The target is the bacterial bifunctional protein PyrR.

Target sequence: MEQLLKAADFPAAIKDLALKIAEKETDFSNVAFVGIHTRGIPLANRLYDLFHKEDKKVLRGMLDINLYRDDLSESADKPILKETKIDFNLNDKIVYLVDDVLYTGRTIRAAMDAIFDLGRPRAVHLVVMAKRLGRELPIDTDLVALDVKTKPTDNVKVKFTETDDMDDITVLEAGEY

Starting binder sequence: MNSSKFRLVYSFLDDEEKKNFEEFAKENGVLSELEAFARFYLKTFGKFSAGYTPESLVKFLEQ

Backbone model:
Amino acid sequence: MEQLLKAADFPAAIKDLALKIAEKETDFSNVAFVGIHTRGIPLANRLYDLFHKEDKKVLRGMLDINLYRDDLSESADKPILKETKIDFNLNDKIVYLVDDVLYTGRTIRAAMDAIFDLGRPRAVHLVVMAKRLGRELPIDTDLVALDVKTKPTDNVKVKFTETDDMDDITVLEAGEY
Amino acid sequence: MNSSKFRLVYSFLDDEEKKNFEEFAKENGVLSELEAFARFYLKTFGKFSAGYTPESLVKFLEQ
């Protein structure tokens, strides 16, 4: 196990992500931060809180994607459904879709299906705490705090205080996970 | 400073960070407030701010 980002570095990393987002938009009244259940919600909320201090019109939501997954899992006879909470019209919104890690891209593909069932956003941008090697779809982003080089058998674990009692990013080798 | 971009990015700072910026700006009094803020921000959070220089950040913050 190797620690790549410690708790003390998270505020700076997230404020850097916020700066990149601030550069992309001239008007935040149609911007929404949408966290992918469950792992994307802490970062989405932290970004929302940063922007909401000055712009009260910025929006936030939560998105359940389990009905849209394309991966085969023998551990579930029926997916566990979480609450999608998007209390605004997605049409013509600029959506910042938020997750903890970008790996294969399959979670993001499922999230895009879920979003487009709900409306027609003007744009969807992807934001992640960490990005690792191993893409299986043409899905990528520059809105990333940490770009991690990994072996194919490694796992990247992002922790947030809200869900894991601490902030950190670690790499786990095969046999450690 | 009244630009909407500067107000937004300044609002990302917590109270301690704002106090640290005030000290940085006093120590660098020959710089304009906006130039001081850009340099402060990159020094404090810039480990992750690839692609910005103080000058490019000032240009953005002036909007």
């Amino acid at each position: 196990m190797e620690q790549l980002l410690k708790a003390a570095d998270f505020p700076a990393a997230i404020k850097d992500l916020a700066l990149k987002i601030a550069e992309k938009e001239t008007d935040f009244s149609n911007v929404a931060f949408v966290g992918i259940h469950t792992r994307g919600i802490p970062l989405a909320n932290r970004l929302y809180d940063l922007f909401h201090k000055e712009d009260k019109k910025v929006l936030r939501g939560m998105l359940d994607i389990n009905l849209y997954r394309d991966d085969l899992s023998e551990s579930a006879d029926k997916p566990i459904l979480k609450e999608t909470k998007i209390d605004f019209n997605l049409n013509d919104k600029i959506v910042y879709l938020v997750d903890d890690v970008l790996y294969t891209g399959r979670t993001i593909r499922a999230a895009m299906d879920a979003i487009f069932d709900l409306g027609r956003p003007r744009a969807v941008h992807l934001v992640v705490m960490a990005k690792r090697l191993g893409r299986e779809l043409p899905i990528d982003t520059d809105l990333v705090a940490l770009d991690v080089k990994t072996k194919p058998t490694d796992n990247v674990k992002v922790k947030f205080t809200e869900t894991d009692d601490m902030d950190d990013i670690t790499v786990l080798e095969a046999g450690e996970y | 400073m009244n630009s909407s971009k500067f107000r937004l990015v300044y609002s990302f700072l917590d109270d301690e960070e704002k106090k640290n910026f005030e000290e940085f700006a006093k120590e660098n009094g020959v710089l304009s407030e906006l130039e001081a803020f850009a340099r402060f921000y990159l020094k404090t959070f810039g480990k992750f701010s690839a692609g910005y220089t103080p000058e490019s950040l000032v240009k953005f913050l002036e909007q």

All structures and binding effects described here are predicted by computation, and none is measured in the laboratory.

## Mutant 1: V30L

Where V30L is made in the starting binder, predicted affinity is preserved. Neither side chain makes lasting contact with the target from this loop. A backbone hydrogen bond from binder S49 to target D16 disappears at no evident cost. The starting design remains the current lead.

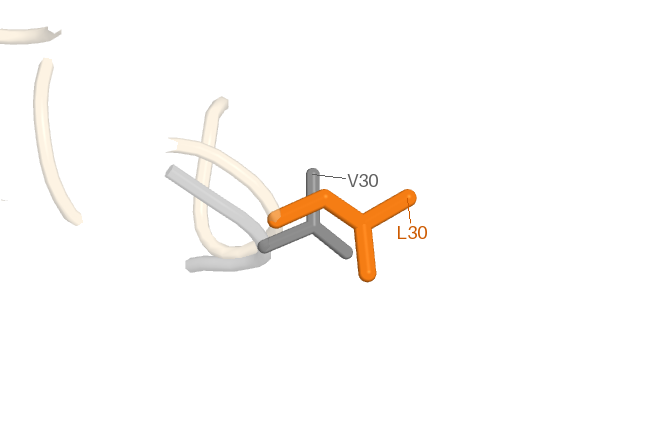
V30L, with the old side chain in gray and the new in orange; target residues, blue in these close-ups, are too distant to appear here. The close-ups each come from a single predicted structure, whose polar contacts are dashed; some don't hold up in repeat predictions, and the text doesn't count them.

## Mutant 2: L8M/F12Q

In silico, the L8M/F12Q variant's affinity declines relative to the current lead. In helix 1, M8 keeps leucine's contacts with target F28 and F51 and adds E54. Binder F12 rests against target A18, L50 and F51, whereas Q12 retains only L50. A polar amide probably suits this hydrophobic patch poorly, though the replacements are not tested separately.

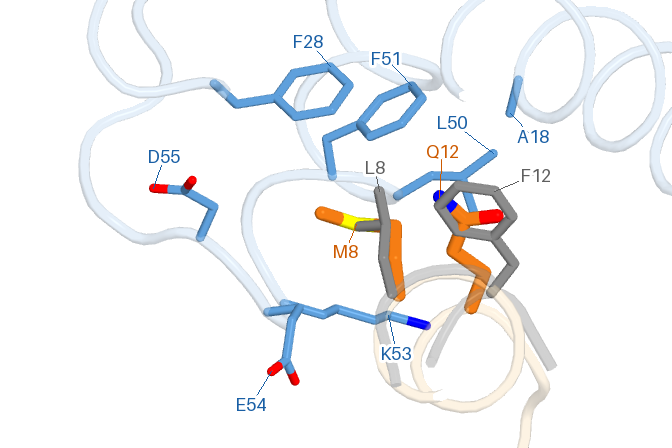
L8M/F12Q with target A18, F28, L50, F51, K53, E54 and D55.

## Mutant 3: V9I

V9I likely leaves complex formation unaffected. Both valine and isoleucine lie against target L19 from helix 1, and the extra carbon finds no new partner. The current lead keeps V9.

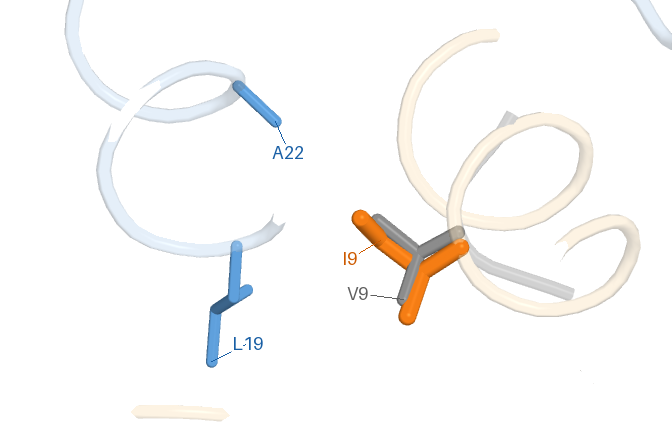
V9I beside target L19 and A22.

## Mutant 4: L8F/K47L

Following L8F/K47L, the modelled complex is less stable. F8 still meets target F28 and F51 but extends to the acidic E54 and D55, unpromising neighbors for an aromatic ring. In the loop, L47 grazes target D9 and A12, without the charge that lysine offers near D9. Either replacement could be responsible.

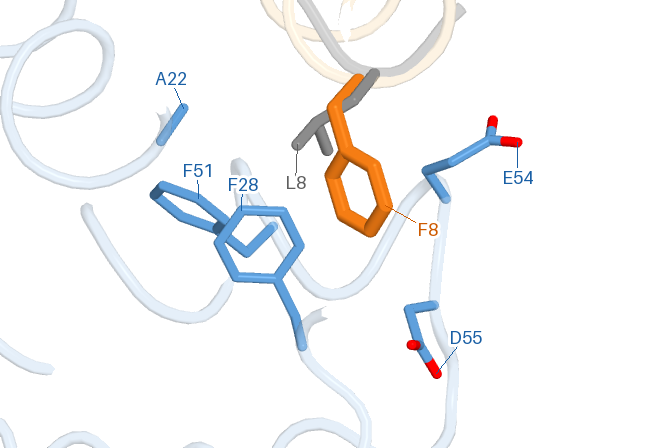
L8F among target A22, F28, F51, E54 and D55.

## Mutant 5: E23K/F60M

Where E23K/F60M is made, computed affinity climbs. Binder position 23, in helix 2, has no persistent target contact with either side chain. In helix 4, M60 keeps phenylalanine's contacts with target L19 and E23 but loses A22. New hydrogen bonds join binder K5 to the backbone of target E23, and the backbone of binder F12 to target K15. These contacts do not show which replacement helps. Both enter the current lead.

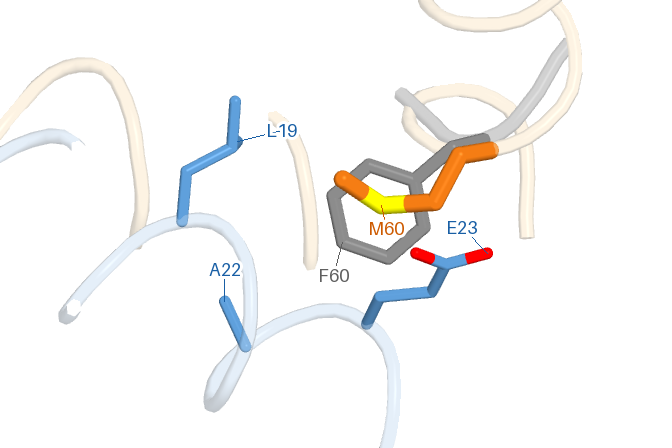
F60M against target L19, A22 and E23.

## Mutant 6: F12W/Y52V

In silico, F12W/Y52V binds more weakly than the current lead. W12 still fills the hydrophobic patch and hydrogen-bonds to the backbone of target L50, but gives up the contact with A22 and the backbone bond to K15. In the binder's loop, Y52 covers target L19 and hydrogen-bonds to target E23, while the short V52 does neither. Losing the tyrosine is a plausible cause, although tryptophan's bulk may contribute.

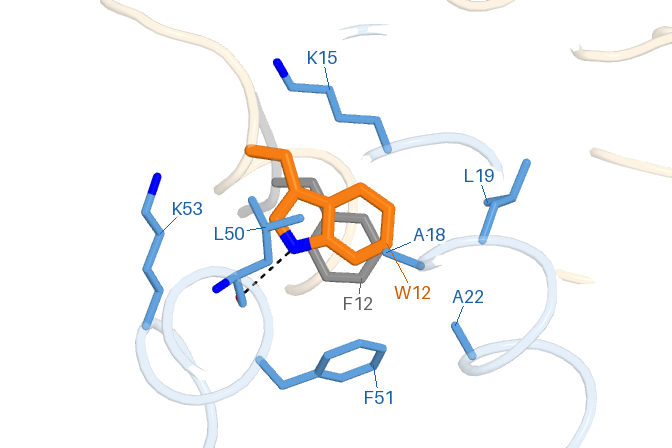
F12W with target K15, A18, L19, A22, L50, F51 and K53.

## Mutant 7: E17K/T44S

E17K/T44S likely disfavors complex formation. Binder E17, in helix 2, forms a salt bridge with target K15 that lysine cannot make. Hydrogen bonds from binder F12 and Y41 to K15 also vanish. T44, in helix 3, only brushes target A12, so losing that contact with serine looks less important than reversing the charge.

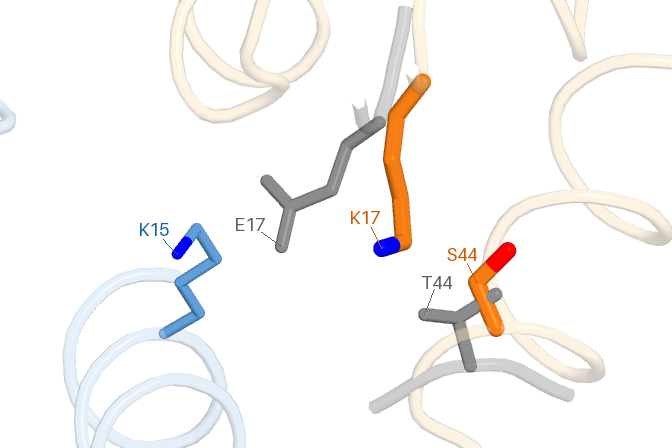
E17K/T44S with target K15.

## Mutant 8: G51R

Following G51R, the complex is predicted to be more stable. The loop glycine has no regular target contact. Arginine lies along target K20 and forms salt bridges with target E23 and D142, while binder Y41 gains contact with target K15. A long, positive side chain appears well suited to reaching these acidic groups. G51R joins the current lead.

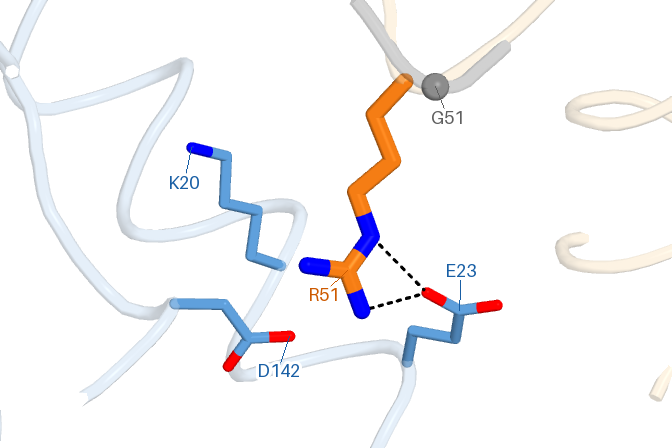
G51R with target K20, E23 and D142.

## Mutant 9: S11T/F45K

Where S11T/F45K is made, predicted affinity falls sharply. In the current lead, the backbone of S11 in helix 1 hydrogen-bonds to target K53, and F45 in helix 3 rests on target A12 and K15. The mutant cannot be placed reliably on the target, so its contacts are unknown. Lysine could be repelled by K15, or branched threonine could strain the helix.

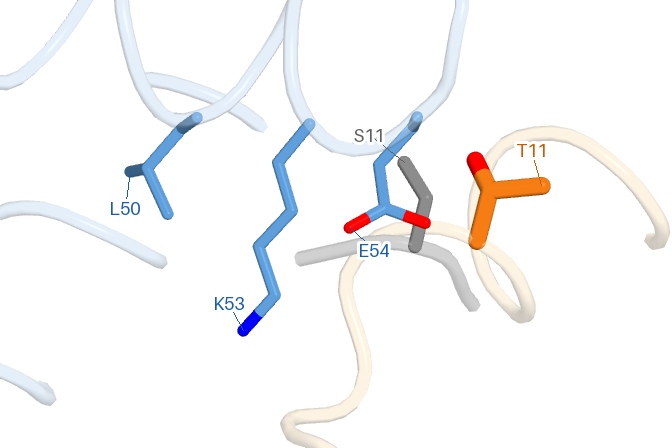
S11T near target L50, K53 and E54.

## Mutant 10: F12I

In silico, the F12I variant's affinity drops below that of the current lead. Isoleucine still touches target A18, L50 and F51, but loses A22 and trades the backbone hydrogen bond to K15 for a packing contact. Binder Y41 also leaves K15, and binder R51 loses target D142. This single replacement suggests that hydrophobicity is not enough here: phenylalanine's size and flat shape seem to matter.

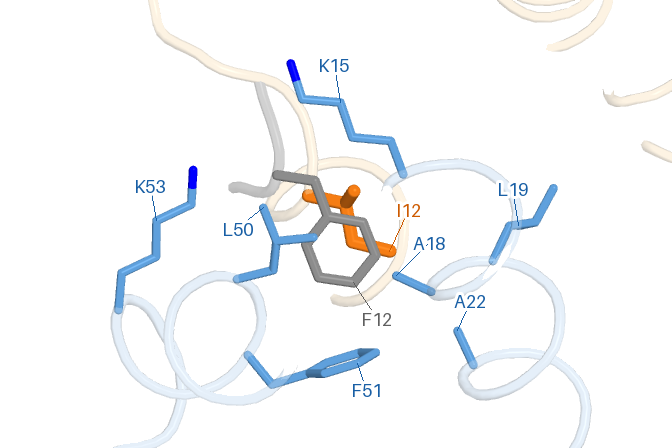
F12I with target K15, A18, L19, A22, L50, F51 and K53.

## Mutant 11: F48G/L57F

F48G/L57F is expected to disfavor complex formation. From its loop, binder F48 spreads over target L5, D9, A12 and A13. Glycine abandons this whole surface and probably loosens the loop. In helix 4, F57 contacts target L19 just as leucine does, so the missing ring at 48 is the likelier cause.

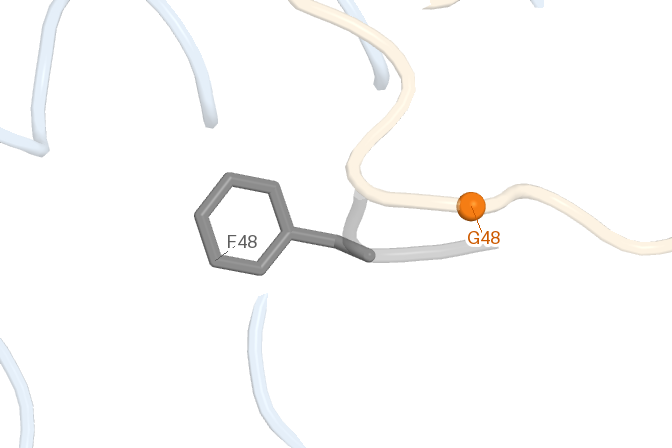
F48G, with the old binder laid onto the new pose and no target residue near enough to draw.

## Mutant 12: S49V/M60F

Following S49V/M60F, the computed complex is more stable. Loop position 49 stays at the margin, with serine skimming target D16 and K20 and valine skimming D16 and L19. The restored F60 regains target A22 alongside L19 and E23. Binder R51 adds a salt bridge to target D16, while the hydrogen bonds gained in mutant 5 disappear. Fuller packing and the new charge pair may explain the gain, but neither replacement is isolated. Both are carried into the current lead.

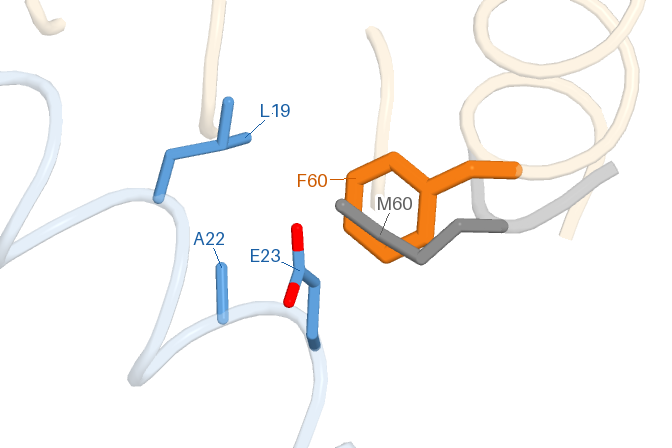
M60F against target L19, A22 and E23.

## Mutant 13: D14E/R51N

Where D14E/R51N is made, modelled affinity drops steeply. Loop position 14 stays peripheral, close to target K15 and now K53. The short, neutral N51 loses arginine's salt bridges to target D16 and E23 and its packing along K20. Neighboring binder Y52 also stops packing against E23. Arginine's removal probably accounts for most of the decline.

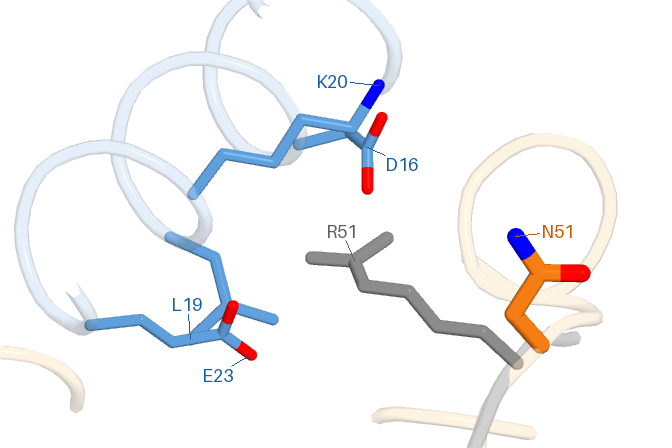
R51N with target D16, L19, K20 and E23.

## Mutant 14: F48M

In silico, F48M has lower affinity than the current lead. Methionine keeps target A12, A13 and D16 but no longer reaches L5 or D9. With no other replacement present, this suggests that a flexible hydrophobic chain cannot match the ring's broad coverage.

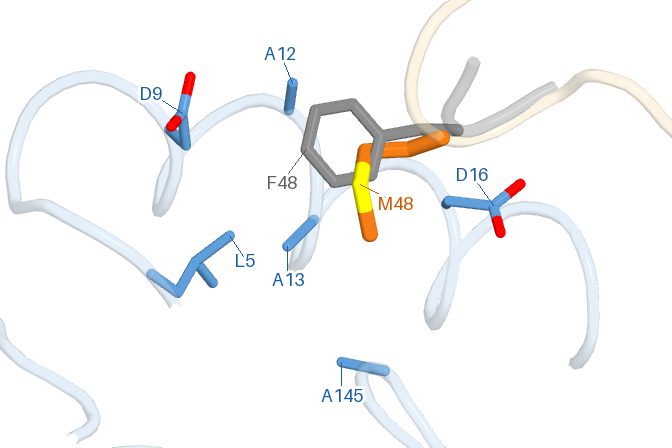
F48M with target L5, D9, A12, A13, D16 and A145.

## Mutant 15: K5E/F48A

K5E/F48A likely disfavors complex formation strongly. In helix 1, K5 donates hydrogen bonds to the backbone of target A22 and E25, which glutamate cannot do. A48 retains only target A12 and D16 from phenylalanine's footprint. The salt bridge between binder R7 and target E54 also breaks. Two separate anchors weaken together, which may explain the size of the loss.

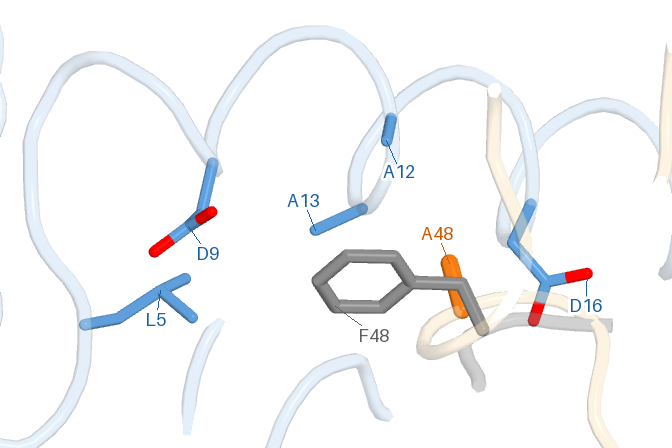
F48A with target L5, D9, A12, A13 and D16.

## Mutant 16: E17K

Following E17K, the predicted complex is less stable. As in mutant 7, the salt bridge to target K15 disappears, along with the backbone hydrogen bond from binder S11 to target K53. The charge reversal is therefore costly even without T44S, consistent with K15 favoring an acidic partner.

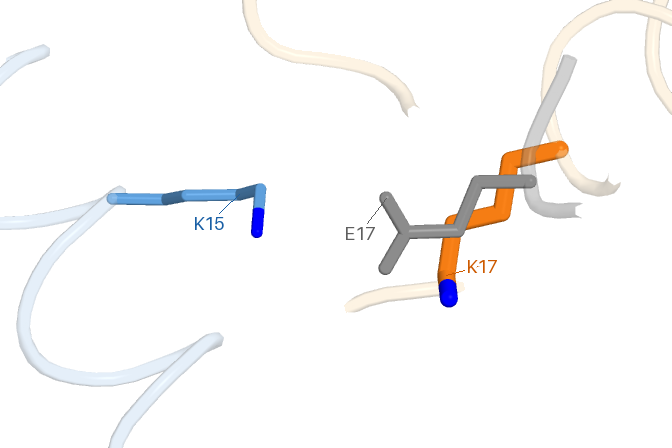
E17K beside target K15.

## Mutant 17: L13D

Where L13D is made, computed affinity plunges. Binder L13, in the loop after helix 1, only grazes target K53, and the mutant has no trustworthy binding position. So slight a contact does not explain the result. Leucine may instead support the binder's own fold next to F12, a role that charged aspartate would fill badly.

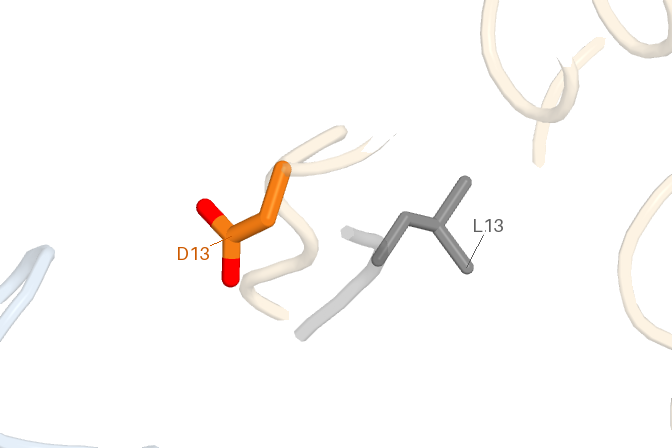
L13D laid onto the earlier design's pose, with no target residue close enough to show.

## Mutant 18: R51Y/Y52L

In silico, the R51Y/Y52L variant's affinity declines from the current lead's. Y51 lies against target D16 and K20 and hydrogen-bonds to D16, but cannot form arginine's salt bridges. L52 makes only glancing contact with target L19 and E23 and has no hydroxyl for bonding. Target E23 thus loses its polar partners in this loop, a likely cost that cannot be divided between the replacements.

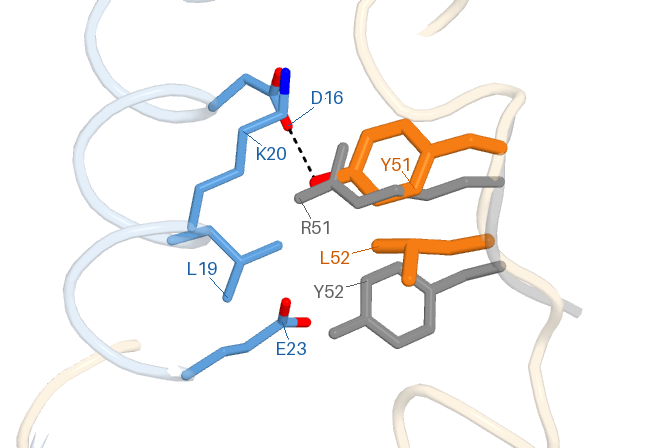
R51Y/Y52L with target D16, L19, K20 and E23.

## Mutant 19: S11A/R51D

S11A/R51D is predicted to hinder complex formation severely. Binder A11 only skims target K53 and E54, and the backbone hydrogen bond to K53 is gone. D51 makes no sustained contact and puts a negative charge where arginine paired with target D16 and E23. The resemblance to mutant 13 points toward position 51, though S11A may add to the loss.

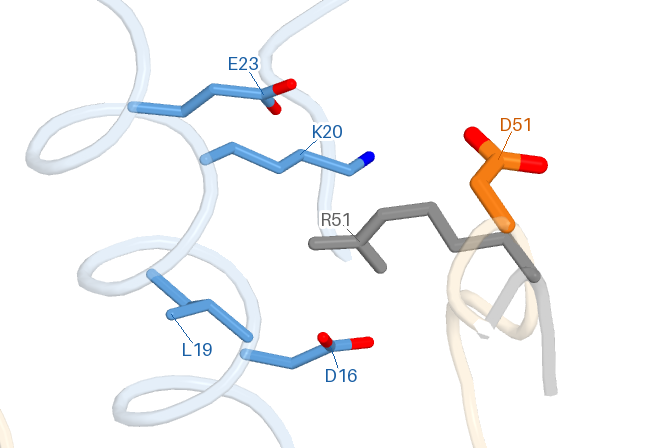
R51D with target D16, L19, K20 and E23.

## The resulting design

The best design overall is mutant 12, which differs from the start by E23K/S49V/G51R. It is predicted to bind far better than the starting binder, and its interface is modelled with confidence.

Final binder sequence: MNSSKFRLVYSFLDDEEKKNFEKFAKENGVLSELEAFARFYLKTFGKFVARYTPESLVKFLEQ

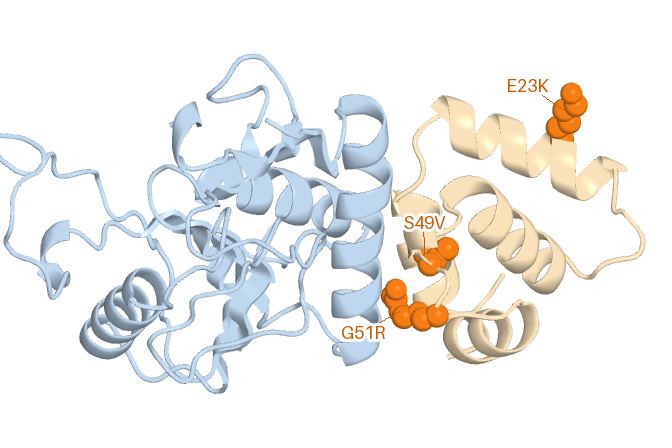
The whole final complex, with the target in pale blue, the binder in pale orange and the side chains that differ from the start as orange spheres.

## What the target favors

The predictions favor aromatic rings on the target's hydrophobic surfaces. Binder F12 fits against target A18, L50 and F51, and binder F48 covers target L5, D9, A12, A13 and D16. Even hydrophobic substitutes fare worse at both positions. Around target L19, the favored design uses V9, Y52 and F60, with isoleucine tolerated at 9. Binder L8 on target F28 and F51, and binder F45 on target A12 and K15, complete the packing, though these are only varied in combination.

The predictions also favor matched charges: arginine at binder 51 for target D16 and E23, and glutamate at binder 17 for target K15. G51R is the only gain traced to a single replacement. The favored design also keeps binder K5 bonded to the target backbone, R7 paired with target E54, S11 bonded to target K53 and Y52 bonded to target E23.

The changes to avoid, on these predictions, are shrinking the rings at 12 or 48, reversing the charge at 17, removing the positive charge at 51, and putting aspartate at 13, where leucine appears to matter despite scarcely meeting the target.